# Side-chain replacements in a nanobody against a Bacillaceae sporulation protein

The nanobody covers a surface of a Bacillaceae sporulation protein built largely from β-strands, where acidic and polar side chains lie alongside a tyrosine and several leucines. All structures and outcomes here are computed predictions, and real binding may differ.

Target sequence: MLLRKTMSLLGIGSAKIDLILEKRTYAPGEKVSGYFLLKGGTVDQTIKHIHCDLVMVDDEKEQETVVDTTTILSSRKIQSNEEDQLSFSFTIPEDSERSRKNLYYYFKSKLVFHEGMESKDHDIIYLKSNL

Starting binder sequence: EVQLLESGGGEVQPGGSLRLSCAASGFTFSNSIMSWYRQAPGKQREWVSTILSLGIANYAESVKGRFTISRDNAKNTLYLQMSSLRAEDTAVYYCAKLGPEGSSSFVIIADDYWGQGTLVTVKP

Here is the predicted structure of the unmutated complex.
């Protein structure tokens, strides 16, 4: 239907992405494992890649800093209303600062489609030392 | 190399149960994310369920409440307990290990590893 294609070009009815993690607290140097759950929208779309940044937020300095980045390539097609997944792995840099009251982290994930549209996801995590 | 071998498929009556197994080798199974997919004749491969290394599981809506994914890390084995089986569950079922293999600040190719499959047939 032409209206549904037009709405998808404006980002309406695009596939959704959700990052599923085993936990929300990690140590520097730890491998974060998970997956992206994909839920198709109202039209078929073809994945180009996912950009995933680990972002440090320092509220005291009013700063956000990209600590490290991973790009996941895929050519999977997500049909309308289809459910699927893509694996996620990210190693926390060993020299990362621990979280505290005014300093935390999040994963910033951006799913990019060949059709030129994007879906985004943000997932807060905390870095603590191993005991 | 990654090796995945499914077993436990067979013919079953509607409403019946089967348990599928997947023997894994060539990687550290206890750290892996494992999945089941299925493919009915003439259809695209369909995601069924995923289990994280610590045991958190998710299911496709079509199988929720009827299928249970589990793992035995000591035996390097993935399971799918299927119950209340229906004709539309007839498919070849595939064990999958999720990629990517490594991570870094550069490009990772998302590519899963697949077994040969085991046929499940639910009689009409």
């Amino acid at each position: 239907m032409l209206l549904r294609k037009t709405m998808s070009l404006l980002g309406i009815g695009s596939a959704k992405i959700d990052l599923i993690l085993e936990k929300r607290t990690y140590a520097p140097g730890e491998k974060v494992s998970g997956y992206f759950l994909l839920k198709g929208g109202t039209v078929d779309q073809t994945i180009k890649h996912i950009h995933c940044d680990l972002v440090m937020v320092d509220d005291e300095k009013e700063q956000e800093t990209v600590v490290d980045t991973t790009t996941i390539l895929s050519s999977r097609k997500i049909q309308s209303n289809e459910e699927d997944q893509l694996s996620f792995s990210f190693t926390i840099p060993e020299d990362s600062e621990r979280s505290r009251k005014n300093l935390y982290y999040y994963f910033k994930s951006k799913l990019v489609f060949h059709e030129g549209m994007e879906s985004k996801d943000h997932d807060i995590i905390y870095l603590k030392s191993n005991l | 190399e990654v090796q995945l071998l499914e077993s436990g498929g067979g013919e079953v009556q509607p409403g019946g149960s089967l348990r599928l197994s997947c023997a894994a080798s060539g990687f550290t199974f206890s750290n892996s994310i494992m999945s089941w997919y299925r493919q009915a004749p003439g259809k695209q491969r369909e995601w069924v369920s995923t289990i994280l290394s610590l045991g958190i599981a998710n299911y496709a809506e079509s199988v929720k409440g009827r299928f249970t994914i589990s793992r035995d890390n000591a035996k390097n084995t993935l399971y799918l307990q299927m119950s209340s089986l229906r004709a539309e569950d007839t498919a070849v079922y595939y064990c999958a290990k999720l990629g990517p293999e490594g991570s870094s600040s550069f490009v990772i190719i998302a590519d899963d590893y697949w077994g040969q499959g085991t046929l499940v047939t639910v009689k009409p």

Numbering is sequential along each chain rather than by an antibody scheme. In the starting design, binder S35, Y37 and T50 hydrogen-bond to target Q85, and binder W47 lies against target L37, E83, D84 and Q85. CDR2 covers target E22 and Y35. CDR3 pairs its backbone with target T71 and L73 and forms a salt bridge with target R76.

Each variant is made from and compared with the reference, the best design so far, which is initially the starting design. All replacements are in the binder.

## N58M

The predicted binding verdict for N58M is much worse. In the reference, this CDR2 asparagine rests against target Y35 and hydrogen-bonds to it. With methionine, the binder cannot be placed reliably on the target. The longer, nonpolar side chain lacks the amide, which suggests that the polar contact matters. N58 stays.

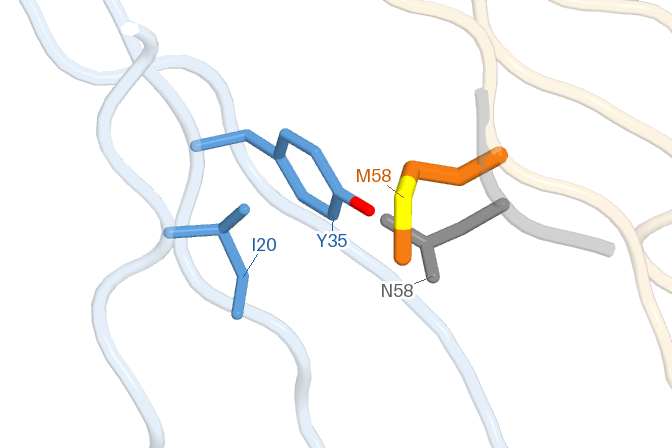
N58M is shown with the old side chain in gray, the new one in orange, and target I20 and Y35 in blue. Each close-up shows one of several predicted models, with close polar atoms joined by dashes; only those that persist from model to model count as bonds in the text.

## E101Y

Against the reference, E101Y loses on predicted affinity. The CDR3 glutamate only grazes target K31, and the tyrosine variant has no dependable bound arrangement. So light a contact explains little, although a negative charge may suit the nearby lysine better than a bulky neutral ring does. E101 is retained.

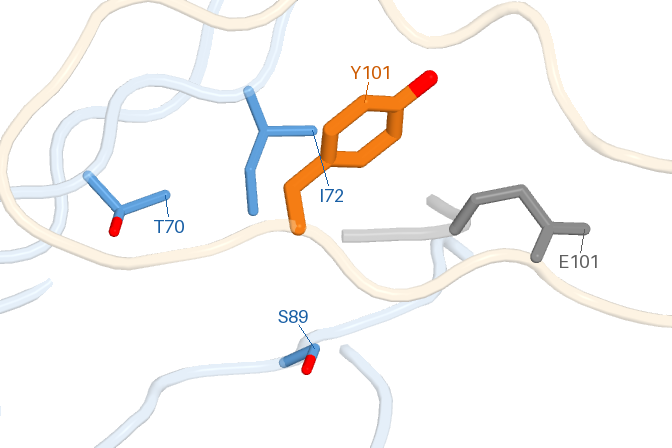
E101Y is laid onto the earlier design's pose, with target T70, I72 and S89.

## N58D

For N58D, modelled binding to the target is lower. Aspartate has nearly the shape of the CDR2 asparagine that bonds to target Y35, yet the variant's placement is uncertain. Together with N58M, this suggests a preference for a neutral amide able to donate a hydrogen bond. The reference is unchanged.

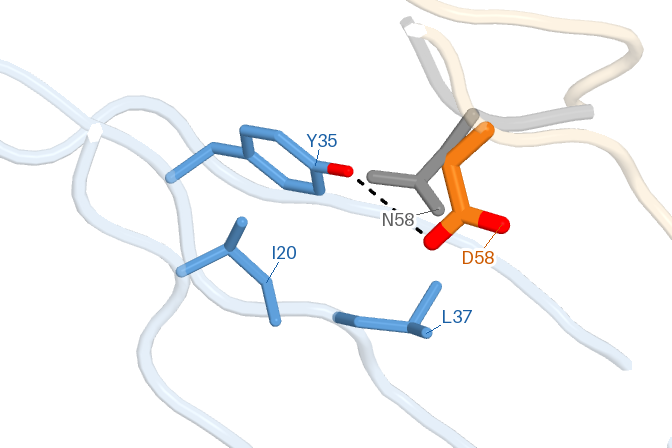
N58D is shown with target I20, Y35 and L37.

## D112W

D112W counts as a loss for predicted binding. The CDR3 aspartate forms a salt bridge with target R76, whereas the tryptophan variant yields no trustworthy complex. Removing the charge pair and adding a large ring could both contribute. D112 stays.

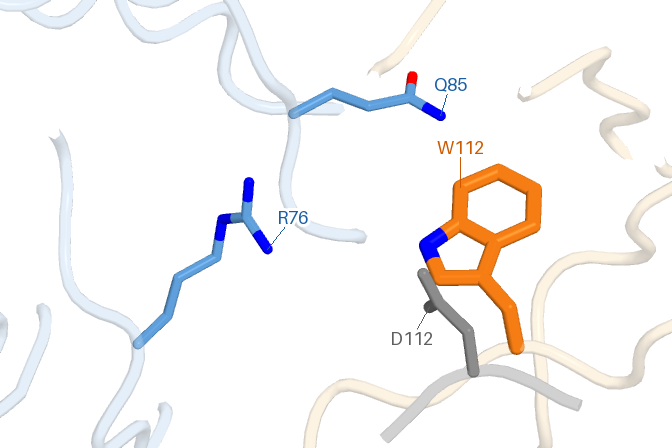
D112W is shown with target R76 and Q85.

## T50I

The verdict on T50I is weaker predicted binding. This CDR2 threonine sits against target Y35 and Q85 and hydrogen-bonds to the glutamine. Isoleucine leaves the binding mode unresolved. It keeps the branched shape but is larger and has no hydroxyl, which probably fits this partly polar spot poorly. T50 is retained.

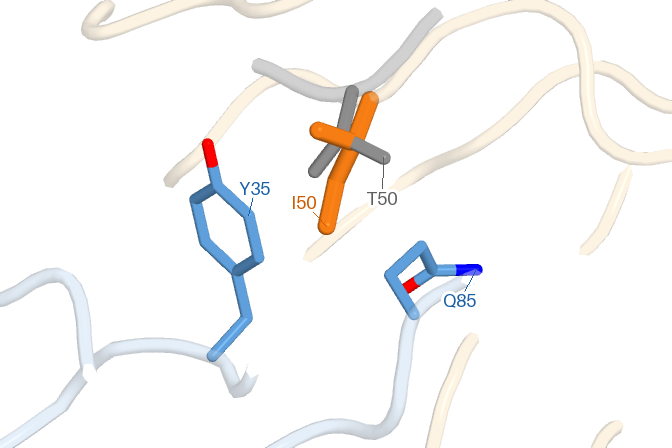
T50I is shown with target Y35 and Q85.

## S53Y

Against the reference, S53Y roughly ties on predicted affinity. The CDR2 serine hydrogen-bonds to target E22 through both backbone and side chain, while tyrosine only brushes that glutamate. These bonds appear dispensable, or their loss is offset in a way the contacts do not reveal. The replacement is not carried forward.

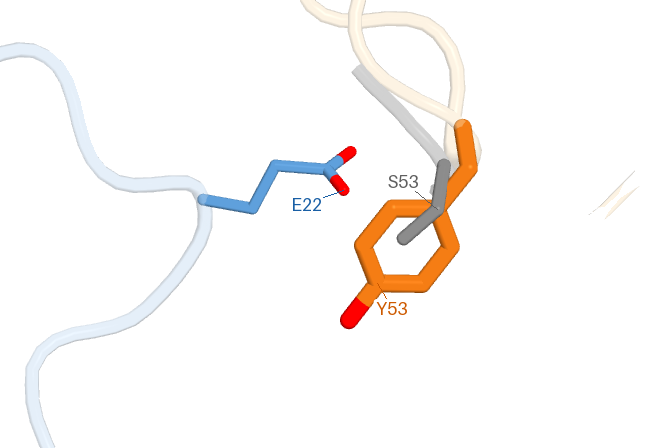
S53Y is shown with target E22.

## L98K

For L98K, computed binding is far lower. The leucine, early in CDR3, lies against target Q85 and S87, and no reliable complex emerges with lysine. A longer side chain may be hard to accommodate here, particularly one whose positive tip needs water or an acidic partner. L98 stays.

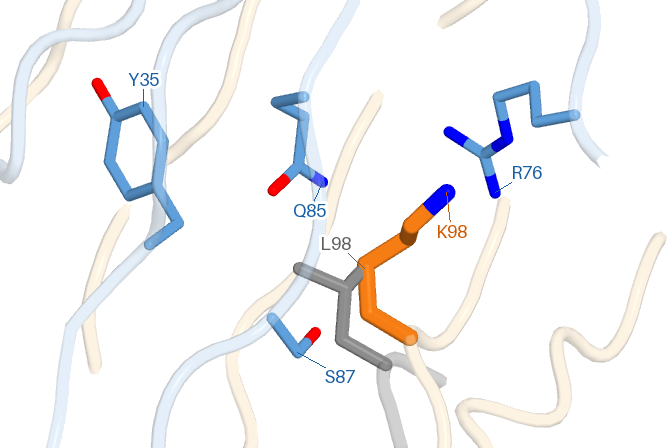
L98K is shown with target Y35, R76, Q85 and S87.

## L98D

L98D counts as about neutral for predicted binding. Aspartate gives up the leucine's packing and keeps only a faint contact with target S87. Binder T50 also loses its hydrogen bond and packing with target Q85, and binder N58 no longer rests on target Y35.

The contacts do not explain this tolerance. It suggests that position 98 need not be hydrophobic, and that the T50I penalty involves more than a missing hydrogen bond. The reference keeps leucine.

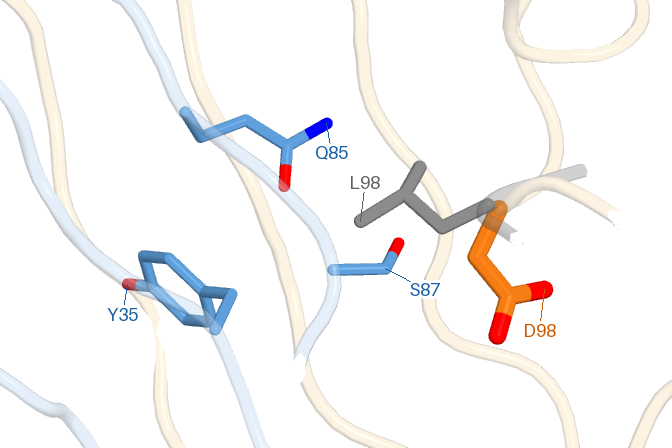
L98D is shown with target Y35, Q85 and S87.

## L98F

The predicted binding verdict for L98F is worse. The leucine's fit against target Q85 and S87 gives way to an uncertain placement of the binder. Since compact aspartate is tolerated while lysine and phenylalanine are not, limited room is a plausible explanation. The replacement is dropped.

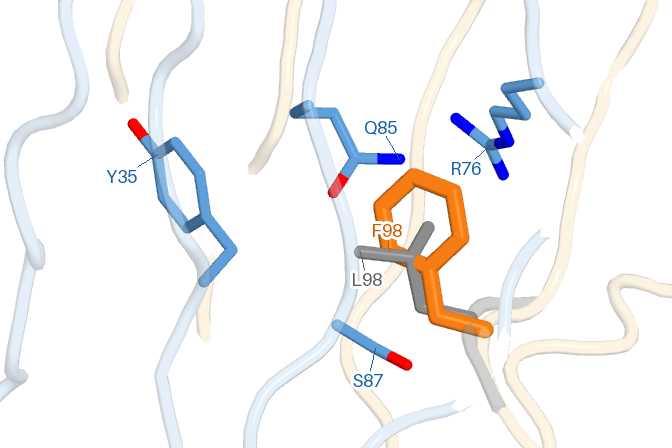
L98F is shown with target Y35, R76, Q85 and S87.

## I109L

Against the reference, I109L loses on modelled affinity. This CDR3 isoleucine has only marginal contact with target L73, yet its isomer yields no well-defined complex. The neighbouring binder residues I108 and A110 pair with the target backbone, so a β-branched side chain may help by keeping the segment extended. I109 is retained.

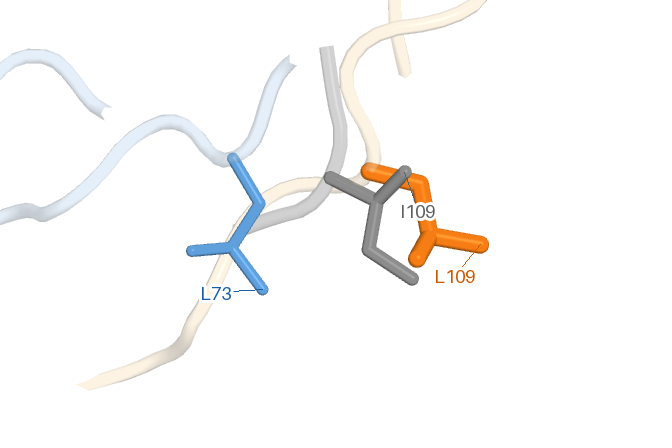
I109L is shown with target L73.

## G99L

For G99L, expected binding is much lower. The CDR3 glycine just reaches target S87, and the leucine variant cannot be positioned with confidence. Glycine may permit a backbone shape or a close approach that a bulky side chain prevents. G99 stays.

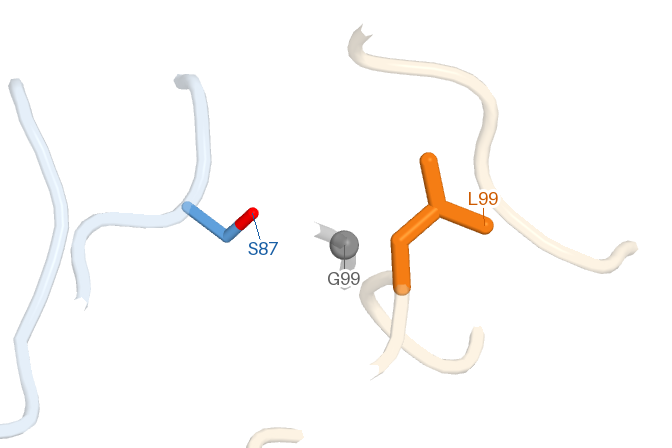
G99L is shown with target S87.

## P100S

P100S counts as a gain for predicted binding. The CDR3 proline grazes target S87, while serine lightly meets both S87 and S89. Elsewhere, packing is lost between binder I56 and target E22, and between binder N58 and target Y35.

These contacts do not account for the gain. Serine may help by lifting proline's backbone constraint and restoring an amide hydrogen. The P100S variant becomes the reference.

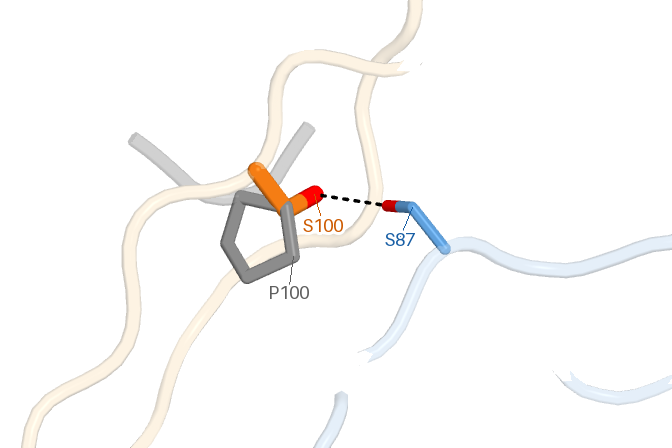
P100S is shown with target S87.

## D111P

The verdict on D111P is greatly improved predicted binding. The CDR3 aspartate has no persistent target contact, and proline only skims target Q85 and S87, but the binder shifts on the target. Binder S105 now lies against target F90 and forms a backbone hydrogen bond with target T91, while binder I33 gains packing against target E22.

The benefit therefore seems indirect. Proline's rigidity, or the removal of the charge, may favor a loop shape that pairs with this target strand. P100S+D111P becomes the reference.

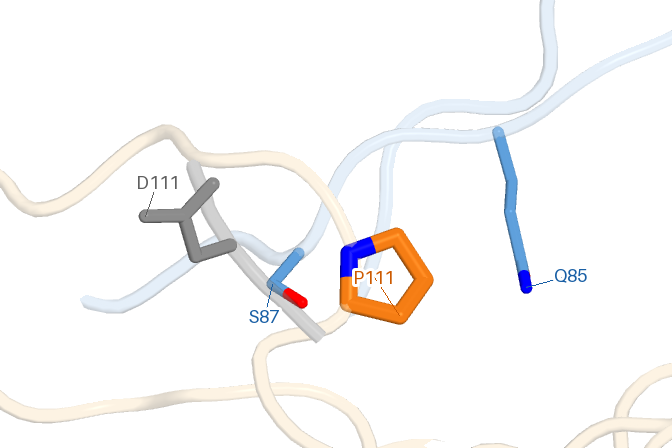
D111P is shown with target Q85 and S87, with the old binder laid onto the new pose.

## I109F

Against the reference, I109F loses on predicted affinity. In the shifted arrangement, binder I109 hydrogen-bonds through its backbone to target S87. Phenylalanine instead settles among target I47, I50, I72, S74, R76 and L86.

Other contacts change too. Binder G102 and S103 gain backbone hydrogen bonds to target K31 and T91, respectively. Binder S105 meets target T70 but loses its bonds to target D68 and T91, and binder I33 loses its packing on target E22. The ring apparently gains hydrophobic contact at the expense of more valuable strand pairing. I109 stays.

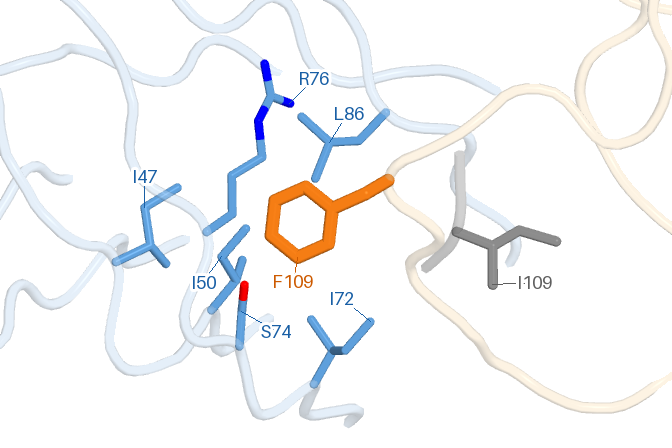
I109F is shown with target I47, I50, I72, S74, R76 and L86, with the old binder laid onto the new pose.

## S100N

For S100N, computed binding is about steady. The backbone of the CDR3 serine hydrogen-bonds to target S89, whereas that of asparagine bonds to target K31. One backbone contact seems to substitute for another, making either small polar residue acceptable. The reference keeps serine.

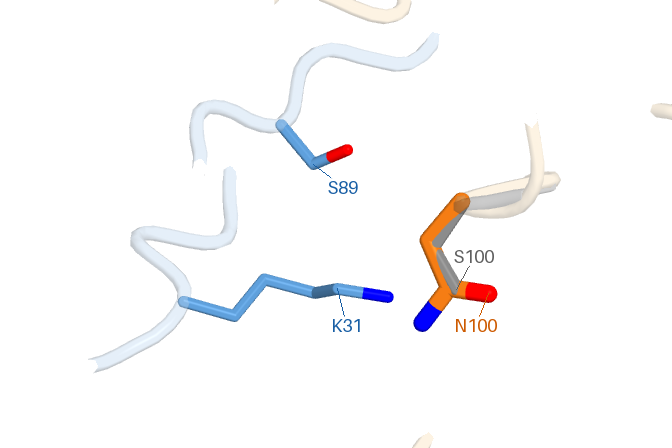
S100N is shown with target K31 and S89.

## F106L

F106L counts as a large loss for predicted binding. The CDR3 phenylalanine nestles among target C52, D53, D68, T69, T70, F88, F90 and F107. With leucine, no credible bound arrangement is found. Although hydrophobic, leucine probably cannot fill this site or engage its aromatic residues as a broad, flat ring does. F106 is retained.

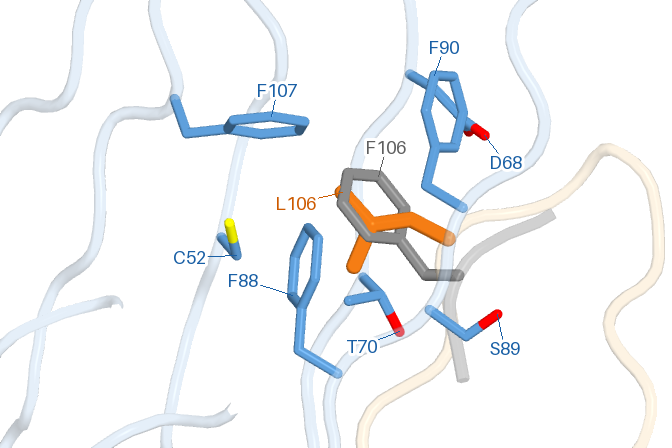
F106L is shown with target C52, D68, T70, F88, S89, F90 and F107.

## I109Y

The predicted binding verdict for I109Y is much worse. The isoleucine pairs its backbone with target S87, while the tyrosine variant has no reliable placement. Leucine, phenylalanine and tyrosine all lack β-branching and all fare worse, consistent with a need for an extended backbone here. Tyrosine's hydroxyl may add a cost if buried. The reference is unchanged.

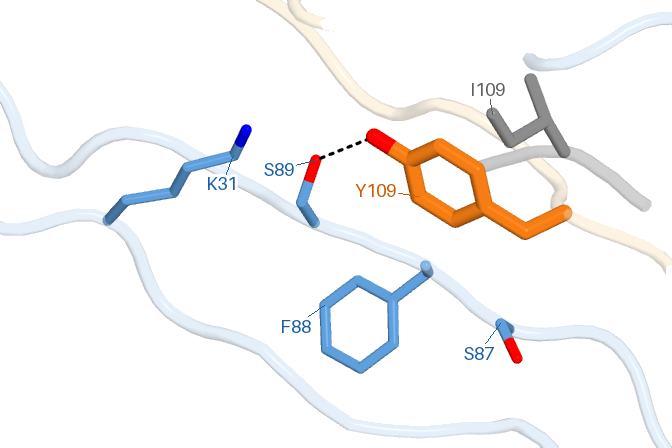
I109Y is shown with target K31, S87, F88 and S89.

## P100S+D111P

The best design in the series is P100S+D111P, which is predicted to bind far better than the starting design and has a confidently modelled interface.

Final binder sequence: EVQLLESGGGEVQPGGSLRLSCAASGFTFSNSIMSWYRQAPGKQREWVSTILSLGIANYAESVKGRFTISRDNAKNTLYLQMSSLRAEDTAVYYCAKLGSEGSSSFVIIAPDYWGQGTLVTVKP

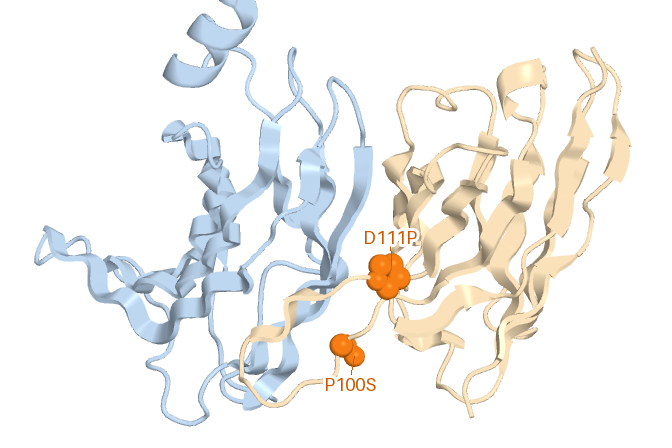
The whole final complex is shown with the target in pale blue, the binder in pale orange, and the side chains of P100S+D111P as orange spheres.

## What the predictions favor against this target

The predictions favor a CDR3 that runs along the target strand from S87 to T91, with binder I109, V107 and S105 pairing backbone to backbone with target S87, S89 and T91, respectively. Binder F106 supplies an aromatic anchor beside target F88, F90 and F107. Binder I108, which is not varied, adds hydrophobic packing against target F36, I72, L86 and F88.

Several binder positions appear to support this loop shape: glycine at 99, a small polar residue at 100, β-branched isoleucine at 109 and proline at 111. Glutamate is favored over tyrosine at 101 and forms a salt bridge with target K31 in the final complex.

Around target Y35 and Q85, the favored binder residues are a small hydroxyl-bearing threonine at 50, a neutral amide at 58 and a side chain no larger than leucine at 98. Binder S35, Y37 and W47 also engage target Q85, though their individual contributions are untested. Binder position 53 tolerates tyrosine in the starting arrangement.

The predictions disfavor added bulk at binder positions 50, 98 and 99, methionine or aspartate at 58, and tryptophan at 112, all assessed before the binder shifts. In the final arrangement, the changes to avoid are shrinking the aromatic anchor at 106 to leucine and placing an aromatic ring at 109, even one that makes new hydrophobic contacts.